Nanobody design against an ABM domain protein from Rhizobium

The target is an ABM domain-containing protein from Rhizobium, and the sequence used here may represent just one domain of it. The binding site combines a helical surface with a neighboring strand. Our binder is a nanobody of 125 residues, with three variable loops, CDR1, CDR2 and CDR3, on a supporting framework.

Target sequence: MSQSLVKITASLTAHPGKAEELRGLLLDMAPHCRAEPGNLRWDVWRDTEMPECYVLDELYRDAEATEAHRRTPHYQAYLAKVPALADRSALILEPVALEE

Starting nanobody: QVQLVESGGGSVQAGGSLRLSCVASGDTFSINYYGWFRQAPGKEREGVAALFWDLGSTYYADSVKGRFTVSLDNAKNTVYLQMNSLKPEDTALYYCAALWQYIRGGKPHREKFYWGQGTQVTVSA

This is the structural model for those sequences.
């Protein structure tokens, strides 16, 4: 695996009453993200203690793949909708110890 | 930290125009997205327009396409929403949002949304 891998960990806390709509948005988003050539993973996780809190586990082949992701229509539509549903933040990460 | 302050709201009659402004301050160099959102009484907050300024693209909700225009004056750190042909259903509290990207050592590390306080737009029949 190339050391150029990029992981994005996004945290989303739904606004009051918005958790189900947020879940639907994330589940609708996932297959489009997974279809991107440079995407290696796009998984939706939920906090075991706070059911309104979701975490996205995203992995991309390289930084170019993340830039391609940001240019997709599905990403731009998602980002235009999500702030109305949730407080979102993200960490953009590089590997430290993943490969052999 | 980023602070966003909206202005330009007010009352107009149907068919009229308003221009909203959102002035960003603080670590504005790290902002790569501005969005306008609105919340009408008894309704959910909805996205209205967005500017992905580092990508050169815009987004508009179907309900406002052709009537609203988002733009950025980068020198003033001010994003605008030009609202033309206003309708009573455009009555809402309008909010500015920005996506801030924390950069350290020339690399992005975090992203976070920041919000303004909102500015009221009222459109009478």

Numbering runs sequentially along each chain and follows no antibody scheme. All structures and binding outcomes here are computed predictions, and none is a measurement.

On the target, the helical part of the site includes Arg70, Arg71, Gln76, Leu79, Ala80, Pro83 and Ala84, with Lys18 on another helix. The strand runs from Arg88 to Ile92. In the starting model, the nanobody's CDR1, CDR2 and framework meet the helices, while CDR3 lies along the strand and reaches back to the helical surface. Every substitution is made in the nanobody, and each variant is compared with the parent sequence, meaning the best design up to that point.

With L55V, the binder is predicted to grip the target less well. Leu55, in CDR2, rests against the target's Arg70 and Arg71, whose long side chains offer nonpolar surface as well as charge. Valine is shorter and may not reach them, although this variant cannot be placed on the target reliably enough to tell. Leucine stays.

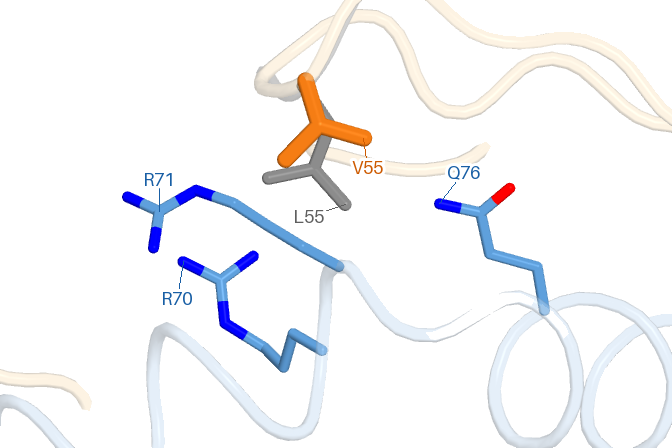
L55V near target Arg70, Arg71 and Gln76, with the old side chain gray, the new one orange and target residues blue. The close-ups each come from a single predicted structure, whose polar contacts are dashed; the text goes by what most predictions agree on, which may be fewer bonds.

F52H/F113Q is expected to impair binding. In the parent sequence, Phe52 in CDR2 lies against target Gln76 and Leu79, and Phe113 in CDR3 against Leu79, Pro83 and Arg88. Both replacements are more polar, which plausibly suits this largely nonpolar patch poorly. The variant has no dependable bound model, and the blame cannot be divided between the two substitutions. Both are dropped.

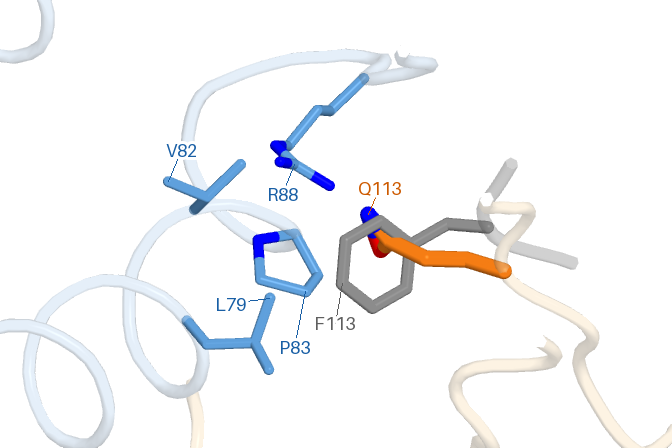
F113Q with target Leu79, Val82, Pro83 and Arg88.

With F113G, the predicted affinity falls. Here position 113 changes alone, and glycine removes the whole side chain that spans the target's helix and strand. Again the binding geometry is uncertain, but a reasonable inference is that this spot needs a large nonpolar group, which neither glycine nor glutamine supplies. Phe113 is retained.

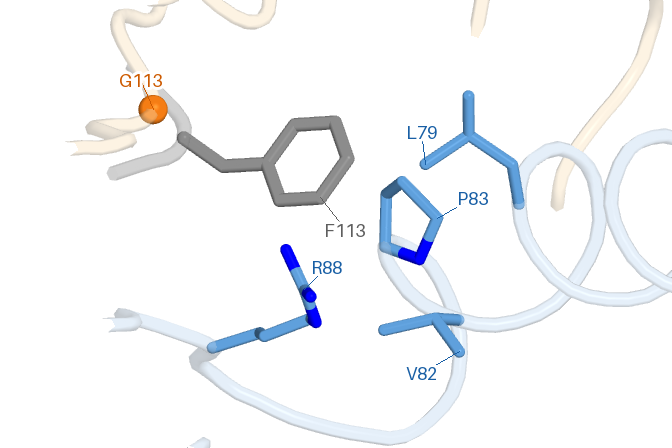
F113G with target Leu79, Val82, Pro83 and Arg88.

With Y33F, the modelled grip on the target improves. Tyr33, in CDR1, touches target Leu79 and hydrogen bonds to its backbone. Phenylalanine gives up that bond, keeps the Leu79 contact and adds one with Ala80. A hydrogen bond has to repay the cost of stripping water from its partners, and here a plain ring seems the better bargain. Y33F joins the parent sequence.

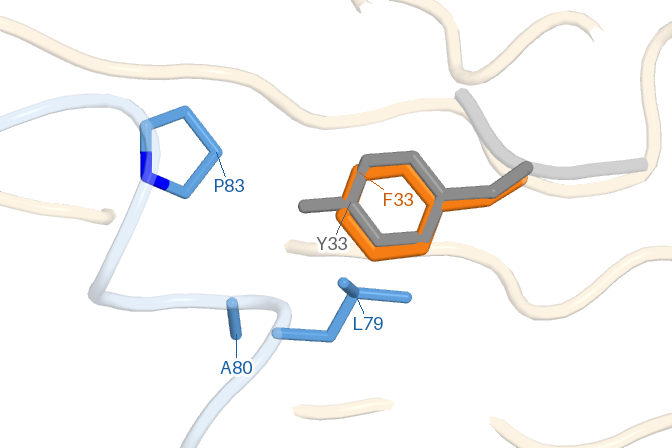
Y33F with target Leu79, Ala80 and Pro83.

H109T improves predicted binding. Both histidine and threonine at this CDR3 position make a backbone-to-backbone hydrogen bond with target Ile92, so the contacts do not explain the gain. Threonine's branched side chain tends to favor an extended backbone, which may help the loop pair with the target's strand. H109T is carried forward.

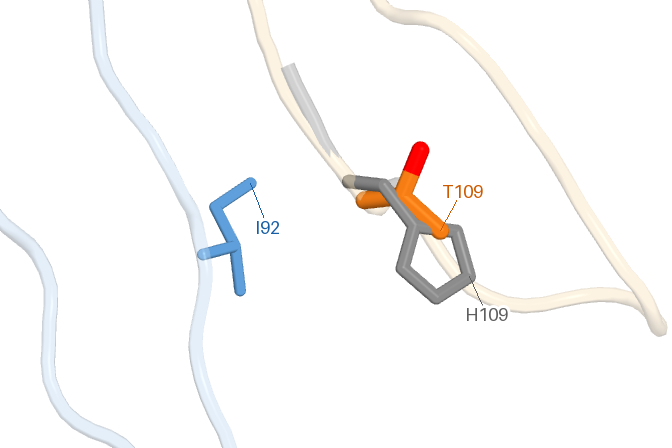
H109T beside target Ile92.

With Q101N/E111Q, both in CDR3, the computed affinity rises. Gln101 only grazes target Arg70, and Asn101 makes no lasting contact. Glu111 forms salt bridges with Arg70 and Arg88 in the parent sequence. Gln111 instead hydrogen bonds to Arg88, keeps the backbone bond to Ala90 and leans against Ile92, while the binder's Leu55 regains contact with Arg70. A neutral amide can evidently serve beside these arginines, though neither substitution can be credited alone. Both are kept.

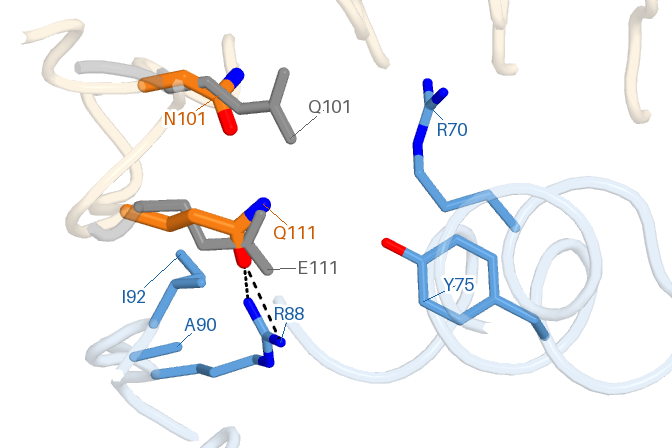
Q101N/E111Q with target Arg70, Tyr75, Arg88, Ala90 and Ile92.

With Q111F, the binder is predicted to hold the target far more weakly. Phenylalanine cannot reproduce glutamine's side-chain hydrogen bond to target Arg88, and its bulk may disturb the backbone pairing with Ala90. That remains an inference, since no trustworthy bound arrangement emerges. Gln111 stays.

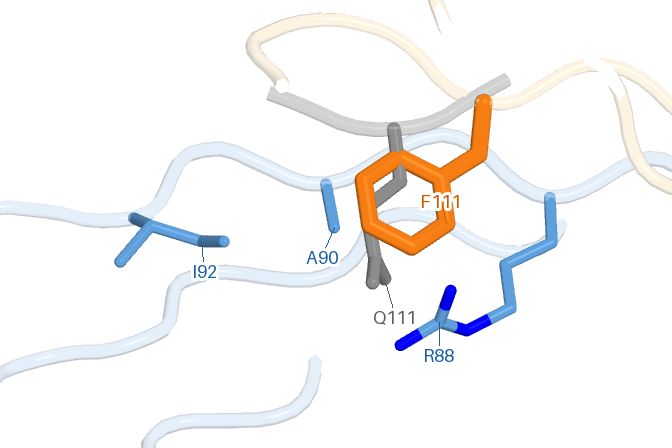
Q111F with target Arg88, Ala90 and Ile92.

D54W severely impairs modelled binding. Asp54, in CDR2, forms a salt bridge with target Arg70. Tryptophan loses it and merely brushes Arg71, and the neighboring Leu55 loses its own contact with Arg70. The small acidic side chain probably helps hold that arginine against the loop, a job the large neutral ring cannot do. Aspartate is retained.

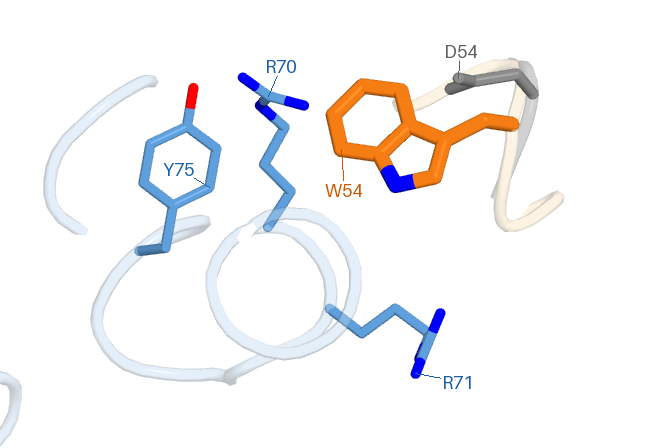
D54W with target Arg70, Arg71 and Tyr75.

With F33T/P108I, the expected affinity drops. Threonine at 33 keeps neither of phenylalanine's contacts, with target Leu79 and Ala80. At 108, in CDR3, proline and isoleucine alike only skim Ile92. The lost ring is the visible explanation, but removing proline could also loosen the loop, and this pair does not separate the two effects. Neither is adopted.

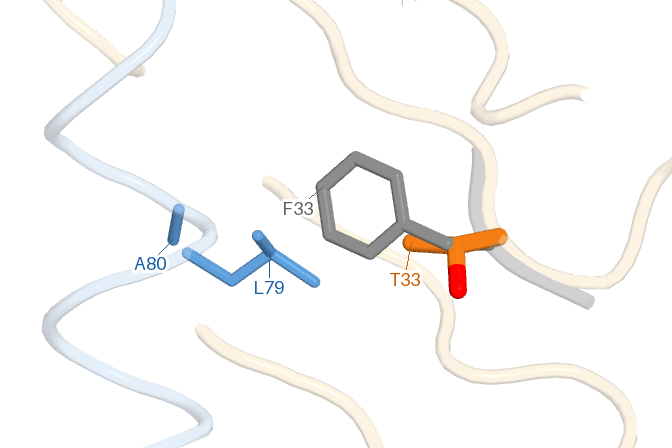
F33T with target Leu79 and Ala80.

With S30G/K112T, the binder is predicted to grip the target better. Position 30, in CDR1, has no consistent target contact as either serine or glycine. In CDR3, Lys112 lightly touches target Arg88, and Thr112 lightly touches Arg88 and Ser89. Such marginal contacts explain little. Removing a positive charge near an arginine may help, as may glycine's backbone freedom. Both substitutions enter the parent sequence.

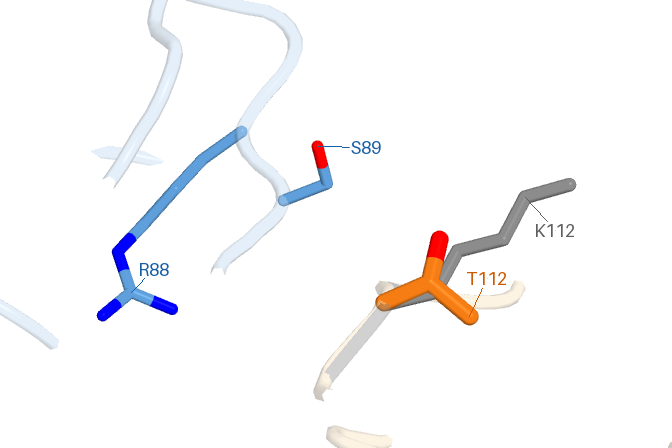
K112T with target Arg88 and Ser89.

P108D weakens predicted binding. Aspartate, like the binder's original proline, has only a glancing contact with target Ile92, so the contacts offer no clear cause. Proline restricts the backbone and may set up the adjacent stretch of CDR3 for strand pairing, an idea also consistent with the earlier variant containing P108I. Pro108 stays.

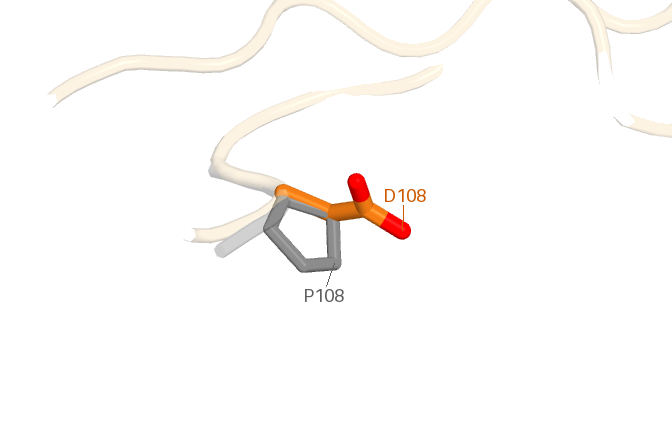
P108D, with no target residue close enough to be drawn.

With F52Y/D54N, the computed affinity falls steeply. Tyr52 keeps the contacts with target Gln76 and Leu79 and adds a hydrogen bond to the Gln76 backbone, but Asn54 loses the Arg70 salt bridge. Elsewhere in the binder, Leu55 leaves Arg70 and Tyr59 leaves Ala77, while Leu99 settles against Leu79. The resemblance to D54W suggests that the charge at 54 matters, though the added hydroxyl may also do harm. The pair is discarded.

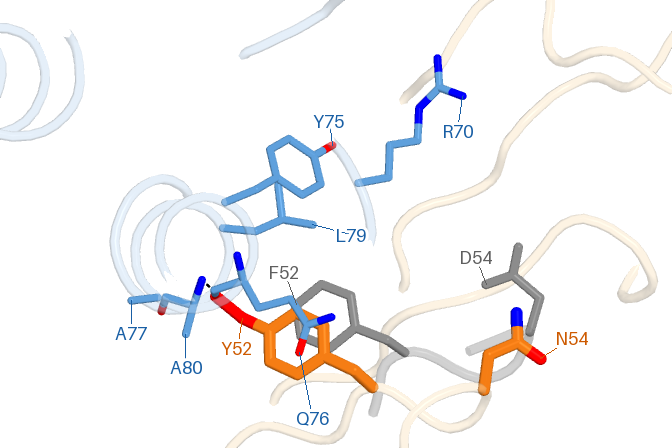
F52Y/D54N with target Arg70, Tyr75, Gln76, Ala77, Leu79 and Ala80.

With N32L, the modelled hold on the target is much poorer. Asn32, in CDR1, is just within reach of target Arg70, and leucine makes fuller contact with it. The binder's Leu99 also gains contact with Leu79, while Tyr59 loses Ala77. These changes do not readily account for so large a decline. Perhaps leucine crowds a charged group that prefers polar neighbors. Asn32 is retained.

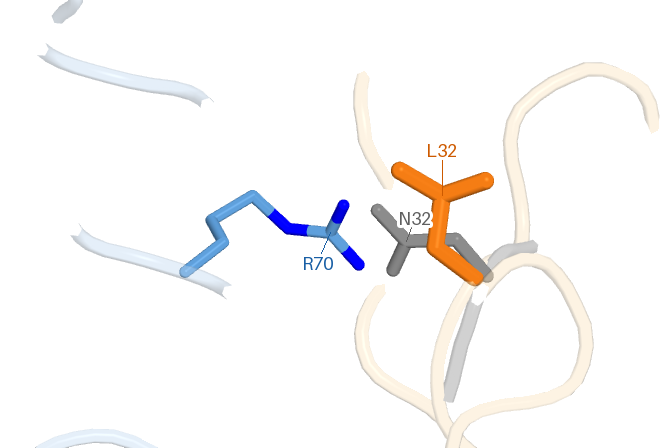
N32L beside target Arg70.

F52D/T109Q is predicted to damage binding badly. Aspartate puts a charge where Phe52 covers target Gln76 and Leu79, and glutamine replaces the threonine whose backbone bonds to Ile92. Burying a carboxylate beside leucine is likely to be costly, but the model cannot settle on a placement, and either substitution could contribute. Neither is kept.

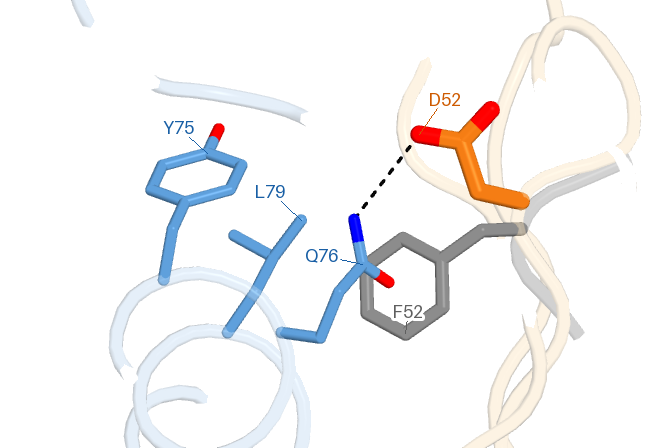
F52D with target Tyr75, Gln76 and Leu79.

With F33L/T109I, the expected affinity drops sharply. Leu33 still meets target Leu79 but no longer Ala80, and Ile109 preserves the backbone bond to Ile92. Leucine may cover the helix less well than a flat ring does. Isoleucine is branched like threonine, so if position 109 contributes, size or polarity must matter as well as branching. The parent sequence is unchanged.

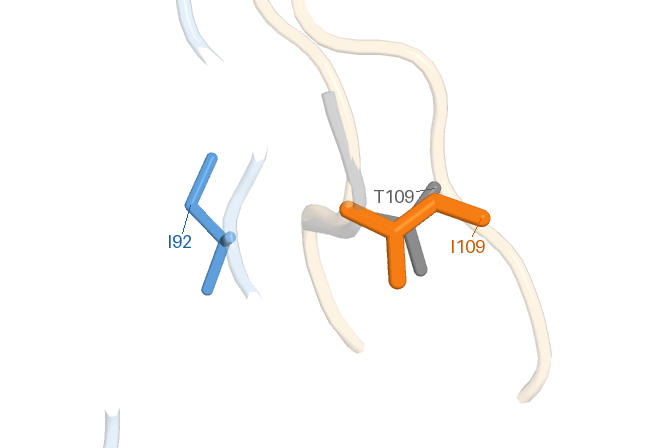
T109I beside target Ile92.

With F52Q, the binder is predicted to grip the target far less well. Gln52 hydrogen bonds to the backbone of target Arg70 and lies against Tyr75, abandoning phenylalanine's contacts with Gln76 and Leu79. The binder's Leu99 moves onto Leu79 without making up the loss. This variant isolates position 52, and it suggests that a nonpolar ring there is worth more than a new hydrogen bond. Phe52 stays.

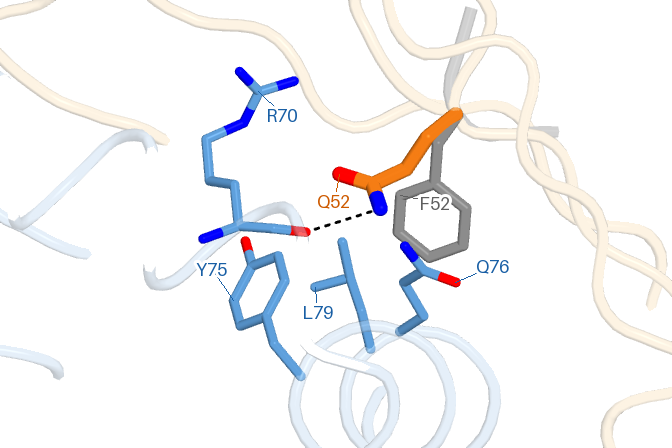
F52Q with target Arg70, Tyr75, Gln76 and Leu79.

L99Q/R110V, both in CDR3, greatly impairs computed binding. Gln99, like leucine, sits at the fringe of target Tyr75, Leu79 and Arg88, and Val110, like arginine, rests against Leu91. With the same partners before and after, the contacts leave the result unexplained. Glutamine may be too polar for its surroundings, or valine too short to cover Leu91 well. Both are dropped.

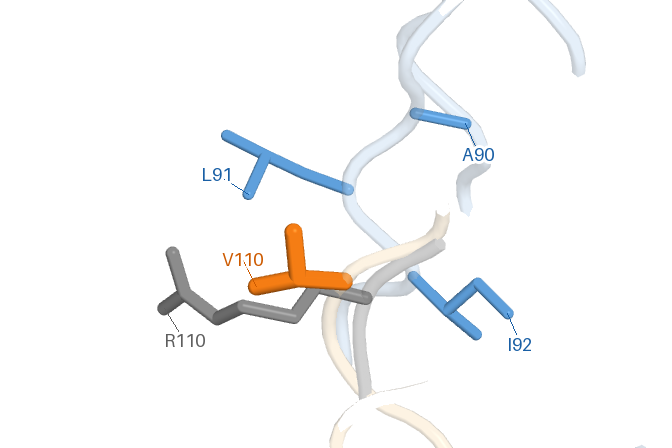
R110V with target Ala90, Leu91 and Ile92.

With Y59G/R110Y, the predicted affinity stays about where it was. Glycine at 59, in CDR2, gives up tyrosine's contacts with target Ala77 and Ala80, whereas Tyr110 keeps Leu91 and adds Ser89. The binder's Leu99 gains contact with Leu79, and Gln111 loses some with Ala90. A loss and a gain may cancel, or both substitutions may be nearly neutral. The parent sequence stands.

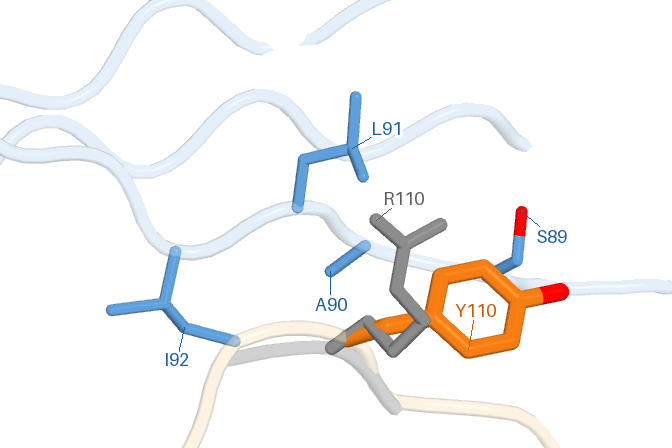
R110Y with target Ser89, Ala90, Leu91 and Ile92.

The best design overall carries S30G/Y33F/Q101N/H109T/E111Q/K112T. It is predicted to bind far better than the starting nanobody, and its modelled interface is of moderate confidence.

Final nanobody: QVQLVESGGGSVQAGGSLRLSCVASGDTFGINFYGWFRQAPGKEREGVAALFWDLGSTYYADSVKGRFTVSLDNAKNTVYLQMNSLKPEDTALYYCAALWNYIRGGKPTRQTFYWGQGTQVTVSA

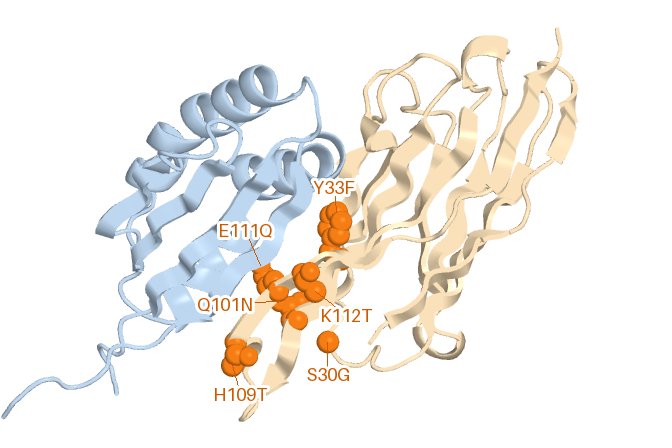
The whole final complex, with the target pale blue, the binder pale orange and side chains that differ from the start as orange spheres.

The predictions favor a binder that covers the target's Leu79, Ala80 and Pro83 with nonpolar rings. Phenylalanines at binder positions 33, 52 and 113 all converge on Leu79, while framework Phe37 and Trp115, which were never varied, lie against Pro83. At the target's Arg70 and Arg71, the favored arrangement is a small acidic residue at 54 beside a leucine at 55, with the polar Asn32 nearby.

Along the target's strand, the predictions favor backbone pairing from binder positions 109 and 111 to Ile92 and Ala90. The best combination has proline at 108, threonine at 109 and a glutamine at 111 that hydrogen bonds to Arg88. Position 110 covers Leu91 with arginine, and tyrosine may also serve.

The changes to avoid, on these predictions, are shrinking the three phenylalanines or making them polar, removing the charge at 54, shortening Leu55, replacing Pro108, and putting leucine at 32 or phenylalanine at 111. An extra hydrogen bond or contact is not in itself a sign of better predicted binding to this target, particularly when it displaces a ring from Leu79 or accompanies the loss of the Asp54 salt bridge to Arg70.